# Side-chain replacements in a nanobody against a Bacteroidales HTH protein

The target is an HTH cro/C1-type domain-containing protein from Bacteroidales, possibly a single domain of it.

Target sequence: MGHIEEVAARLKGLREALGLSVADVCAACGIEENKYTAYEQGTTGIPVSTAKRIAEAYGVEIMALLFGEEPKMNSYYITRKGSGETVERRDWYKYQSLAAGFSNRKMEPFLVTVQPNPTAEVHLSSHDGQEFNYVEQGVMELHIDGKIMTLNAGDTIMFDARRPHGMRSVGDKELKFVAVII

Starting nanobody, numbered sequentially along the chain: QVQLVESGGGLVQAGDSLRLSCAASGRTSSLYPMGWFRQALGKEREFVAVINHSGDSTYYTDSVKGRFTISRDNAKNTVYLQMNSLKPEDTAVYYCARSRYLIFRSNLRESDVKYWGQGTQVTVSS

Predicted complex (target, then binder):
């Protein structure tokens, strides 16, 4: 099902759940019925400004209307392989959120991809909370509180994130690891 | 622009009944949840009751359950609050409210209200 068809299905679902006719929704939102009908049939993509008016009239988030039911994913949220939301990117590393669509997260899970660079300067940082790392691939050189350690694929570590910490990728392959920050 | 006009307030004795009415202007008001709030002297305005657009779902604050009934007549664009077994604690200015959103949510909050009426005084003497 394509993006236009998914949005069309959500529009129809919202309207029918409330028992409203196409005419009712159009009157409430100030939208021409011919245009709205095309949006619900999935024959024309909905303009962002129109989606905003509809979302505001219902009292739902525009992102839920356009991209899915993220507020309704209170019980579970699946991130497919390769589909993590990029939240930070530099020349040699990338952070992707693995749970961007899960509401009220108490932990932040990321997939971190780091290009090999055994001579890179390790930048130390600290923050409140705890961090758990699981190395999926590659070799991590991890610096915590003045100690240096090597984590290979399959290795994990849990640490107090208030201690200065940083890492670099020292293997031949891309380092990939899951980081859960609390 | 929507205007809400309340009527039916007054002075009554404890145990009496009153029926409040709220006439709404605007062709689309019948598509939205509508409700009643009240504000007693020296207190914050509080939620009383809400009804969905079709009239088949309602929600009441605990202190009025079983005594108050909200209803609507969409042909007249009017919402009613039947208040039975009135108590002195029901003394307040009663405000009609129309939701800003089409989706019905119980326990309508002030931040969810787009249009307010001017209010009608209800006074219940001992």
């Amino acid at each position: 099902m394509g993006h236009i068809e998914e949005v069309a299905a959500r529009l129809k679902g919202l309207r029918e759940a409330l028992g409203l006719s196409v005419a009712d929704v159009c009157a409430a939102c100030g939208i021409e019925e011919n245009k709205y009908t095309a949006y619900e049939q999935g024959t024309t993509g909905i303009p962002v400004s129109t989606a905003k008016r509809i979302a505001e009239a219902y009292g739902v988030e525009i992102m839920a209307l356009l991209f899915g039911e993220e507020p309704k994913m209170n019980s579970y949220y699946i991130t497919r392989k390769g589909s993590g939301e990029t939240v930070e990117r530099r020349d040699w590393y990338k952070y992707q959120s693995l749970a961007a669509g899960f509401s009220n997260r108490k932990m932040e899970p990321f997939l971190v991809t780091v290009q090999p660079n055994p001579t890179a300067e390790v930048h130390l940082s600290s923050h409140d909370g705890q961090e758990f790392n699981y190395v999926e691939q590659g070799v991590m050189e991890l610096h915590i509180d003045g100690k240096i350690m090597t984590l290979n694929a399959g290795d994990t570590i849990m640490f107090d994130a208030r201690r200065p910490h940083g890492m670099r990728s020292v293997g031949d392959k891309e380092l990939k690891f899951v980081a859960v920050i609390i | 622009q929507v205007q809400l006009v309340e009527s039916g307030g007054g002075l009554v004795q404890a145990g009496d009944s009153l029926r409040l009415s709220c006439a709404a202007s605007g062709r689309t008001s019948s598509l939205y949840p509508m409700g009643w709030f009240r504000q007693a002297l020296g207190k914050e305005r509080e939620f009383v009751a809400v009804i969905n657009h079709s009239g088949d779902s309602t929600y009441y604050t605990d202190s009025v359950k079983g005594r108050f009934t909200i209803s609507r007549d969409n042909a007249k664009n009017t919402v009613y609050l039947q208040m039975n077994s009135l108590k002195p604690e029901d003394t307040a200015v009663y405000y009609c409210a129309r939701s800003r959103y089409l989706i019905f949510r119980s326990n309508l909050r002030e931040s969810d209200v787009k249009y307010w009426g001017q209010g009608t005084q209800v006074t219940v003497s001992s």

All structures and outcomes here come from computational prediction, not from experimental measurement.

## Y101F/R105F

Binding with Y101F/R105F is predicted to worsen sharply. In the parent sequence, CDR3 residue Y101 rests against target Y58 and G59, while R105 hydrogen-bonds to the G59 backbone. The replacements remove a hydroxyl and a charged hydrogen-bond donor. Losing that donor may be costly, but the candidate has no reliable pose, and the two effects cannot be separated.

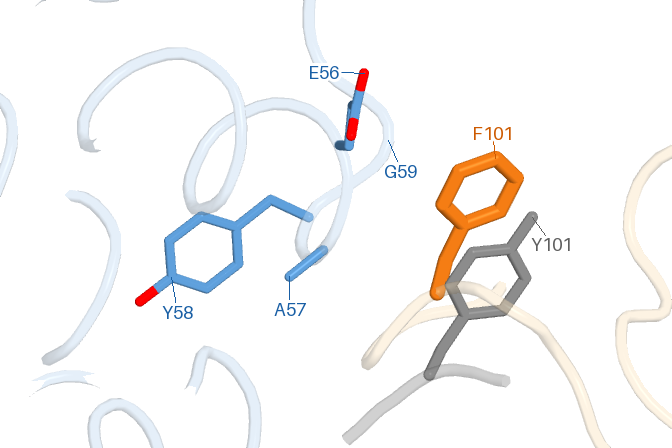
Y101F near target E56, A57, Y58 and G59, with the old side chain gray, the new one orange and target residues blue. Only one of the repeated predictions is pictured each time, with dashes for its possible hydrogen bonds; only those that persist from model to model count as bonds in the text.

## Y101H

The predicted affinity of the Y101H variant comes out about even with the parent sequence. The smaller, polar ring keeps target G59 and gains a hydrogen bond to the E56 backbone, but leaves Y58. Binder H53 and L102 also lose touch with target L20. Gains and losses may cancel, and the parent sequence stays.

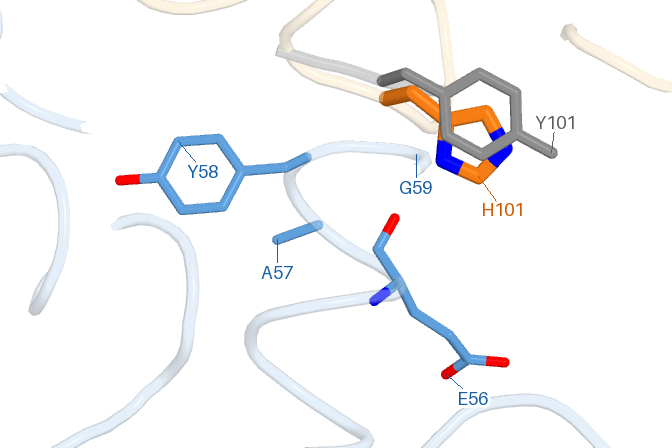
Y101H beside target E56, A57, Y58 and G59.

## I103F

I103F is modelled as unfavorable for binding the target. In CDR3, I103 lies against target Y58, and their backbones share a hydrogen bond. Phenylalanine is also hydrophobic, but its broad ring may fit poorly where the chains approach so closely. The candidate's pose is too uncertain to confirm this.

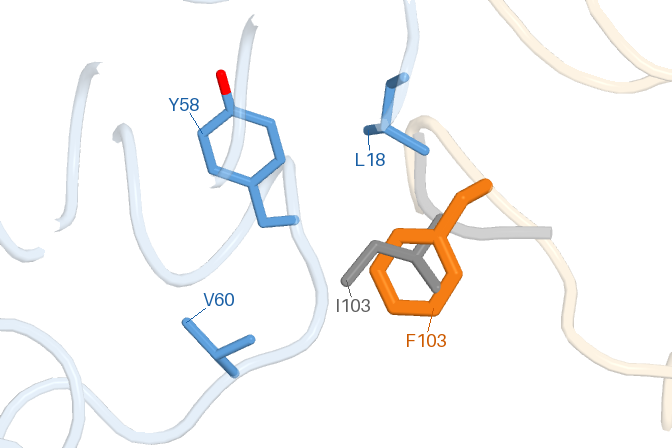
I103F with target L18, Y58 and V60.

## L102E/R105H

Predicted binding with L102E/R105H falls steeply. CDR3 residue L102 sits among target L20, A28, A57 and Y58, with a backbone hydrogen bond to A57. Glutamate brings charge to this largely nonpolar patch, while histidine may be too short to copy the bond from R105 to target G59. Either could explain the loss, and no dependable pose emerges.

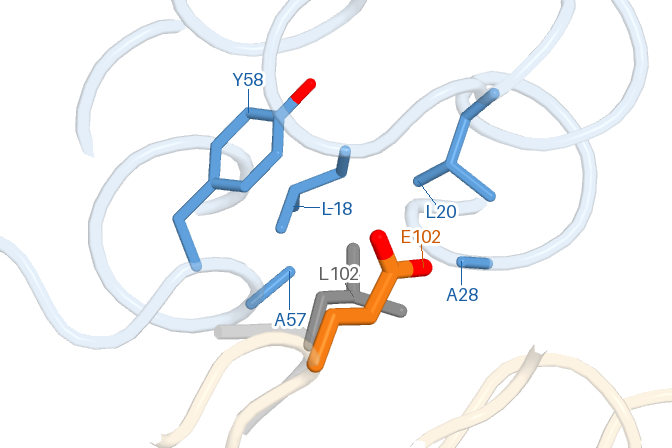
L102E, laid onto the earlier design's pose, among target L18, L20, A28, A57 and Y58.

## L31K/R100F

The L31K/R100F variant comes out far behind the parent sequence in computed affinity. L31 in CDR1 leans on target D24, and R100 in CDR3 only grazes target A57. Lysine might seem a natural partner for aspartate, but the candidate cannot be placed with confidence, so there is no evidence of a salt bridge.

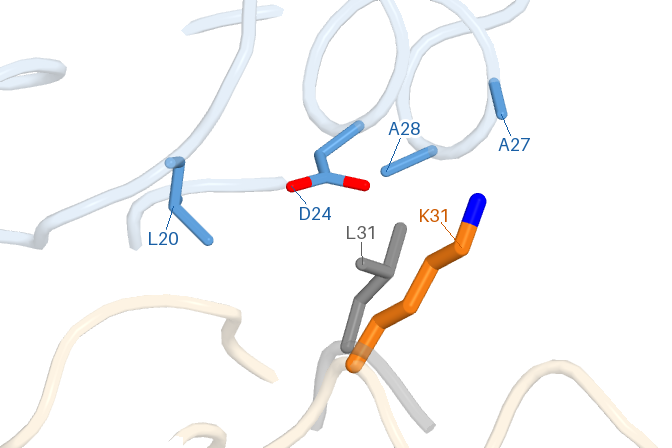
L31K near target L20, D24, A27 and A28.

## L31F/I103Y

For L31F/I103Y, the prediction is strongly unfavorable. Aromatic rings replace the aliphatic side chains that meet target D24 and Y58, and the binding geometry becomes uncertain. The result agrees with I103F in suggesting that a ring suits binder position 103 poorly, though L31F may contribute.

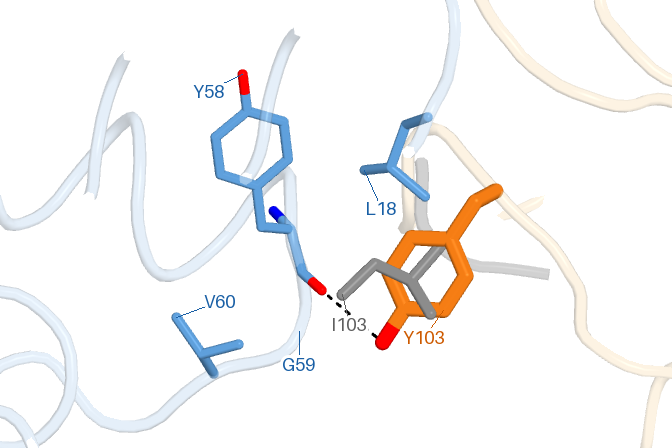
I103Y with target L18, Y58, G59 and V60.

## T28N/Y101W

Binding with T28N/Y101W is expected to weaken greatly. T28 in CDR1 touches target A27, a small nonpolar contact that may favor threonine's methyl group over an amide. Tryptophan enlarges the ring that lies on target Y58 and G59. With no trustworthy pose, neither reduced packing nor crowding can be singled out.

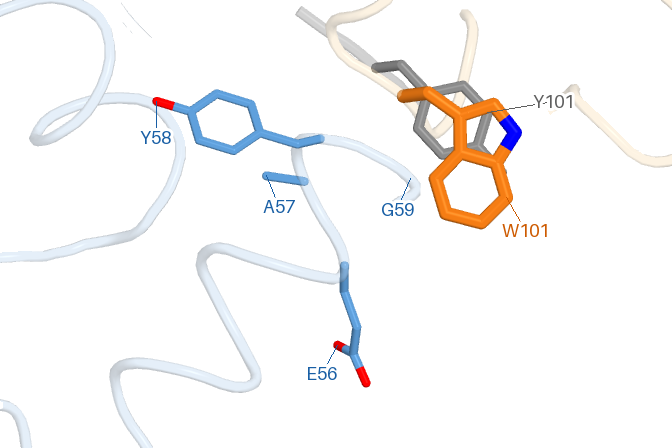
Y101W beside target E56, A57, Y58 and G59.

## Y32W/Y101E

In predicted affinity, Y32W/Y101E trails the parent sequence by a wide margin. CDR1 residue Y32 only brushes target A28, and tryptophan offers more surface. Glutamate, however, removes the ring at binder position 101 and places a negative charge near target E56, where repulsion is possible. The pose is unresolved, and the pair's result cannot be assigned to either replacement.

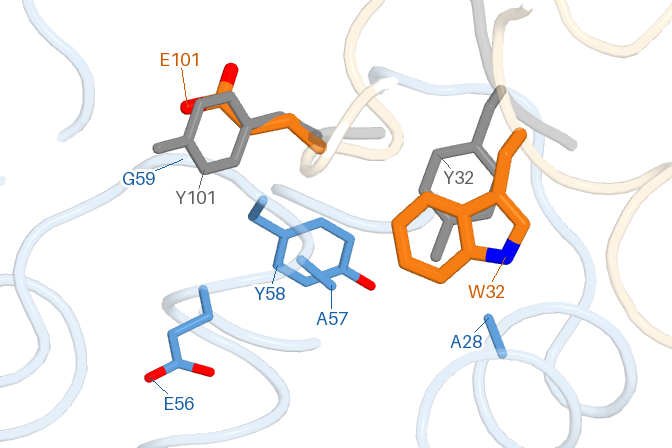
Y101E and Y32W with target A28, E56, A57, Y58 and G59.

## L31E/Y32F

L31E/Y32F is computed to be highly unfavorable. Glutamate puts an acid where leucine met the target's acidic D24, and phenylalanine removes the hydroxyl from a ring that scarcely reaches target A28. Charge repulsion is a reasonable inference, although the candidate yields no credible pose in which to check it.

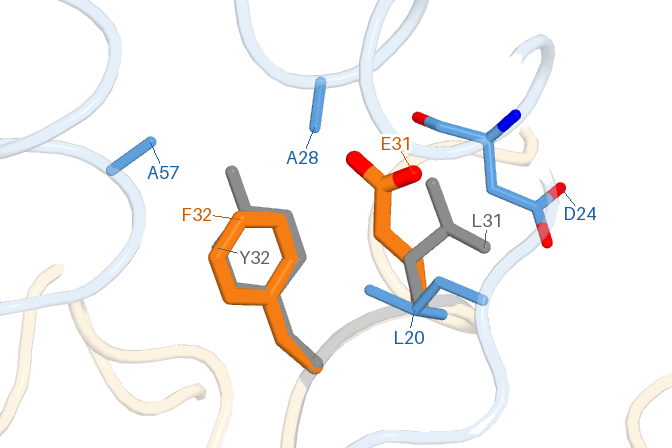
L31E and Y32F, laid onto the earlier design's pose, near target L20, D24, A28 and A57.

## L102F

Modelled binding with L102F worsens. Phenylalanine keeps all of leucine's contacts and also reaches target L18, while binder Y32 settles against target A28. The neighbors suffer, however: binder Y101 and I103 both leave target Y58, and I103 loses its backbone hydrogen bond. The larger ring appears to gain local packing at the expense of the rest of CDR3.

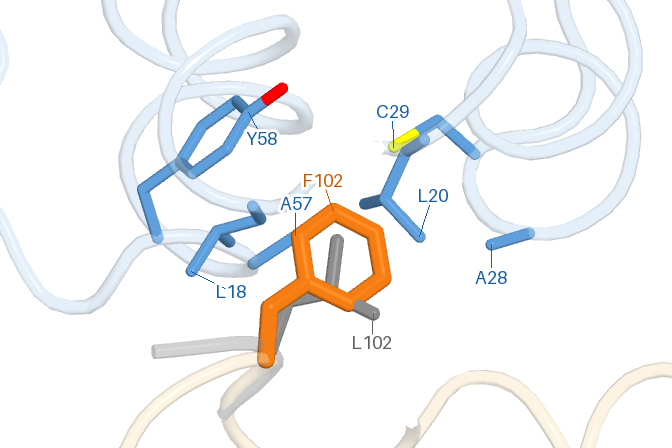
L102F among target L18, L20, A28, C29, A57 and Y58.

## Y32W/L108F

The predicted affinity of Y32W/L108F comes out ahead, and this candidate becomes the parent sequence. W32 rests on target A28, which tyrosine barely reached, although binder L102 loses target L20. CDR3 position 108 has no stable target contact with either side chain. The broad indole covering a small alanine is a plausible source of the gain, but an indirect effect of L108F cannot be excluded. Evidently Y32W, present in the earlier Y32W/Y101E candidate, can be accommodated.

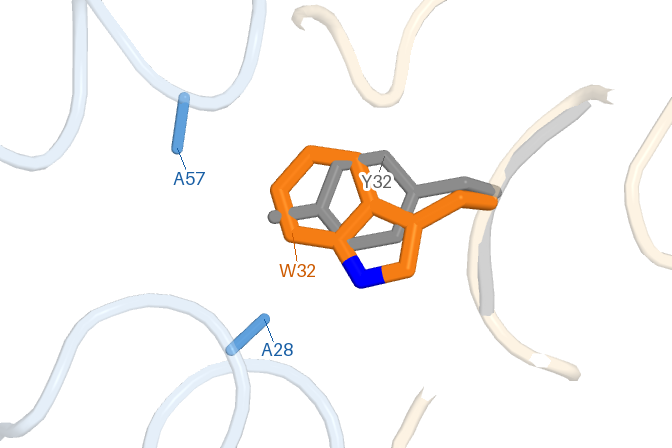
Y32W next to target A28 and A57.

## Y101H/R109E

Y101H/R109E is favorable in the prediction and is carried forward. H101 hydrogen-bonds to the backbone of target E56 and this time keeps both Y58 and G59. CDR3 position 109 reverses its charge but makes no lasting target contact before or after. Because Y101H alone was neutral in the starting sequence, the gain may depend on R109E, on the inherited Y32W/L108F, or on both.

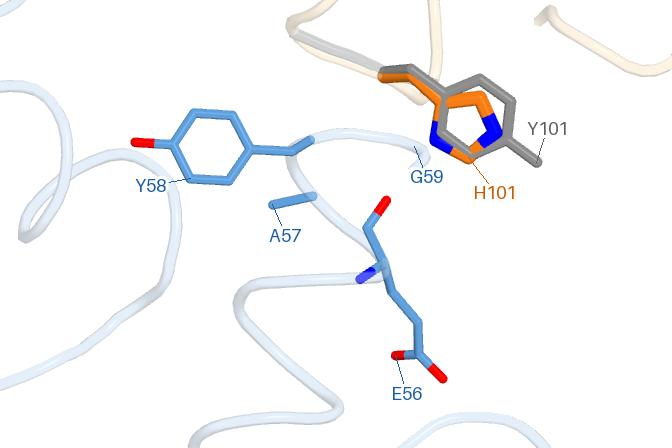
Y101H alongside target E56, A57, Y58 and G59.

## L31N/H53N

Binding with L31N/H53N is predicted to deteriorate severely. In the parent sequence, CDR2 residue H53 lies against target L18 and L20 and hydrogen-bonds to the L18 backbone. Asparagine can donate a hydrogen bond but lacks the ring's packing surface, and at binder position 31 it removes nonpolar bulk beside target D24. Both losses may matter, though no firm pose is available.

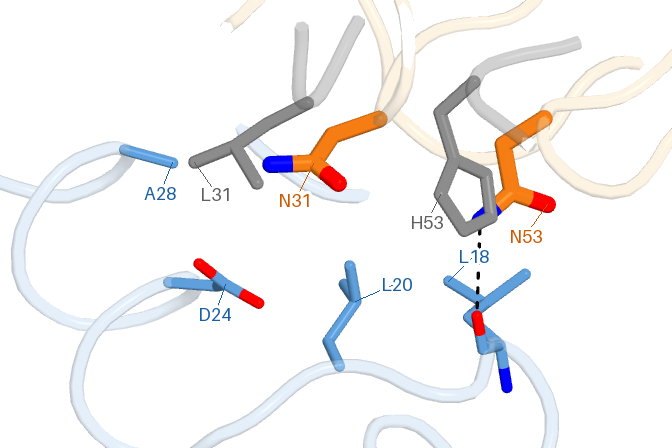
L31N and H53N near target L18, L20, D24 and A28.

## W32Y/L102R

The W32Y/L102R variant falls far behind the parent sequence in modelled affinity. It shrinks the ring on target A28 and introduces a long, charged side chain where L102 meets target A28, A57 and Y58. The candidate has no well-defined pose. Since tyrosine at binder position 32 supported one in the starting design, arginine is the likelier cause, though it is not isolated.

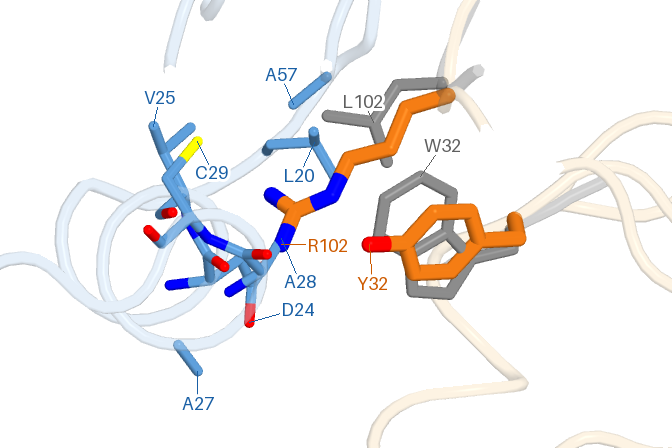
L102R and W32Y, laid onto the earlier design's pose, with target L20, D24, V25, A27, A28, C29 and A57.

## L31A/W32Y

The computed effect of L31A/W32Y is very unfavorable. A31 still touches target D24, and Y32 still touches target A28. Binder L102 regains target L20, while H53 loses its packing against target L18. These modest shifts hardly explain so large a drop, but two smaller CDR1 side chains probably bury less surface against the same partners.

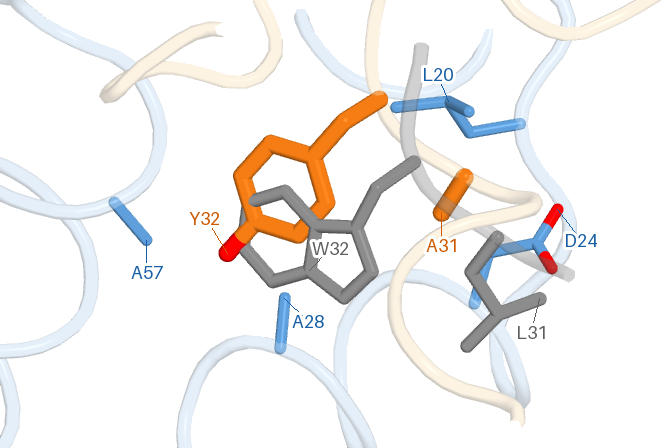
L31A and W32Y near target L20, D24, A28 and A57.

## T28V/I103V

Expected binding with T28V/I103V worsens greatly. V28 preserves the contact with target A27. V103 touches target L18 but loses both the packing and the backbone hydrogen bond with Y58, and binder L102 comes away from target A28. Although T28V may contribute, the pattern suggests that shortening isoleucine by a single carbon can unseat this stretch of CDR3.

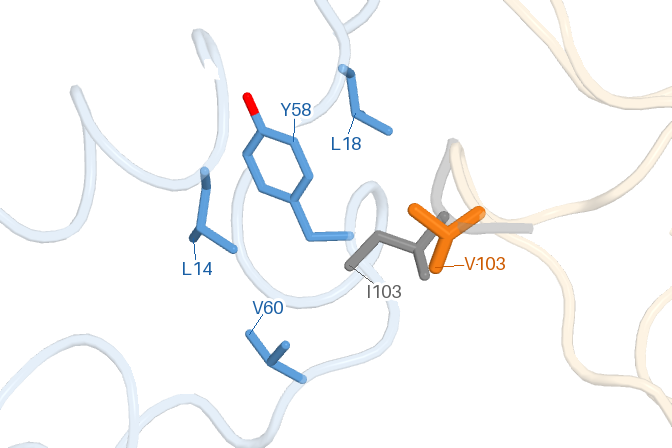
I103V with target L14, L18, Y58 and V60.

## H101W/I103M

The predicted affinity of H101W/I103M lies well below that of the parent sequence, a large loss. Tryptophan replaces the compact ring that bonds to the target E56 backbone, and flexible methionine replaces the branched isoleucine on target Y58. No convincing pose remains. Both replacements may disturb the close fit of CDR3, in keeping with the earlier candidates carrying W101 or an altered position 103.

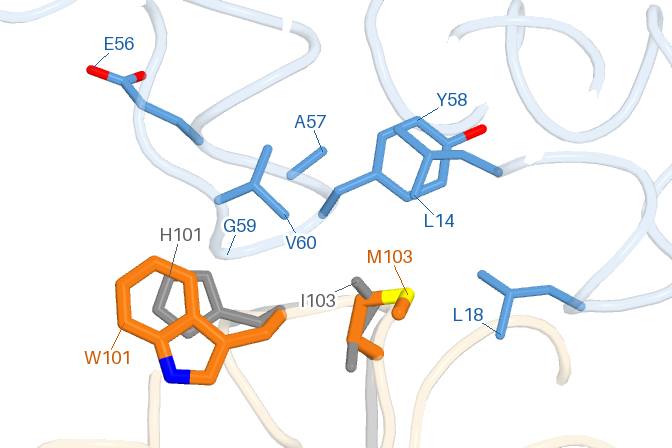
H101W and I103M near target L14, L18, E56, A57, Y58, G59 and V60.

## F104L

F104L is predicted to be favorable, and the replacement is kept. Neither side chain at this CDR3 position holds a steady contact with the target, but binder W32 now reaches target A57 as well as A28. The benefit therefore seems indirect, perhaps because a smaller side chain lets the loops settle differently.

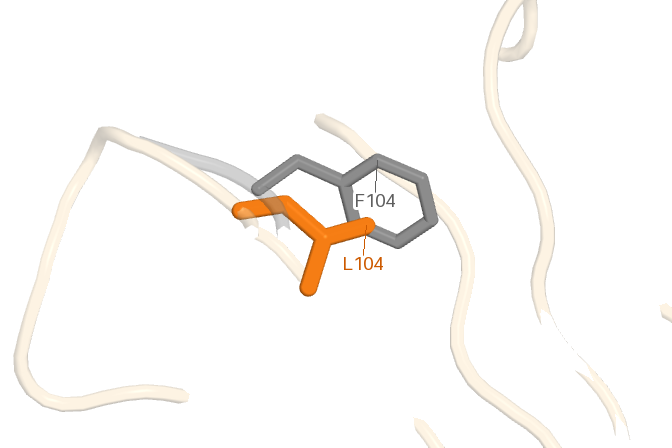
F104L, with no target residue close enough to be drawn.

## What this target wants from a binder

The best design carries Y32W/Y101H/F104L/L108F/R109E. Its modelled interface is confident, and its predicted binding is far better than that of the starting nanobody.

Final sequence: QVQLVESGGGLVQAGDSLRLSCAASGRTSSLWPMGWFRQALGKEREFVAVINHSGDSTYYTDSVKGRFTISRDNAKNTVYLQMNSLKPEDTAVYYCARSRHLILRSNFEESDVKYWGQGTQVTVSS

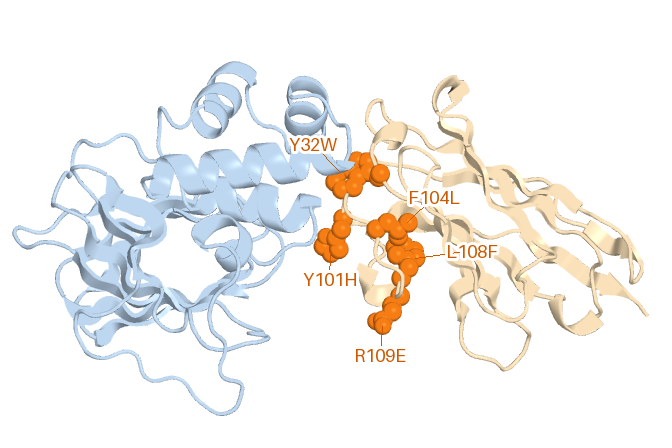
The final complex, with the target pale blue, the binder pale orange and side chains that differ from the start as orange spheres.

The predictions favor a CDR3 that follows the target backbone from E56 to G59, where a helix gives way to a loop. Binder L102 and I103 form backbone hydrogen bonds with target A57 and Y58, respectively, and add close nonpolar packing. Leucine and isoleucine seem to be the preferred shapes, since phenylalanine alone at either position lowers predicted affinity. On either side, a compact polar ring at binder position 101 and arginine at 105 bond to the backbones of target E56 and G59. Tyrosine also serves at 101.

Around this core, the predictions favor binder W32 over target A28 and A57, T28 on target A27, L31 against target D24, and H53 both packing against and bonding to target L18. Support for binder T28, L31, H53 and R105 is less direct, because each is only replaced as part of a pair. Binder positions 104, 108 and 109 make no steady contact, yet changes there accompany predicted gains, so residues away from the interface deserve attention.

The predictions argue against charge at binder position 102, acids at 31 or 101, tryptophan at 101, and changes of size or branching at 103, although most of this evidence also comes from paired replacements. Above all, they disfavor added contact that comes at the cost of the backbone pairing with target Y58.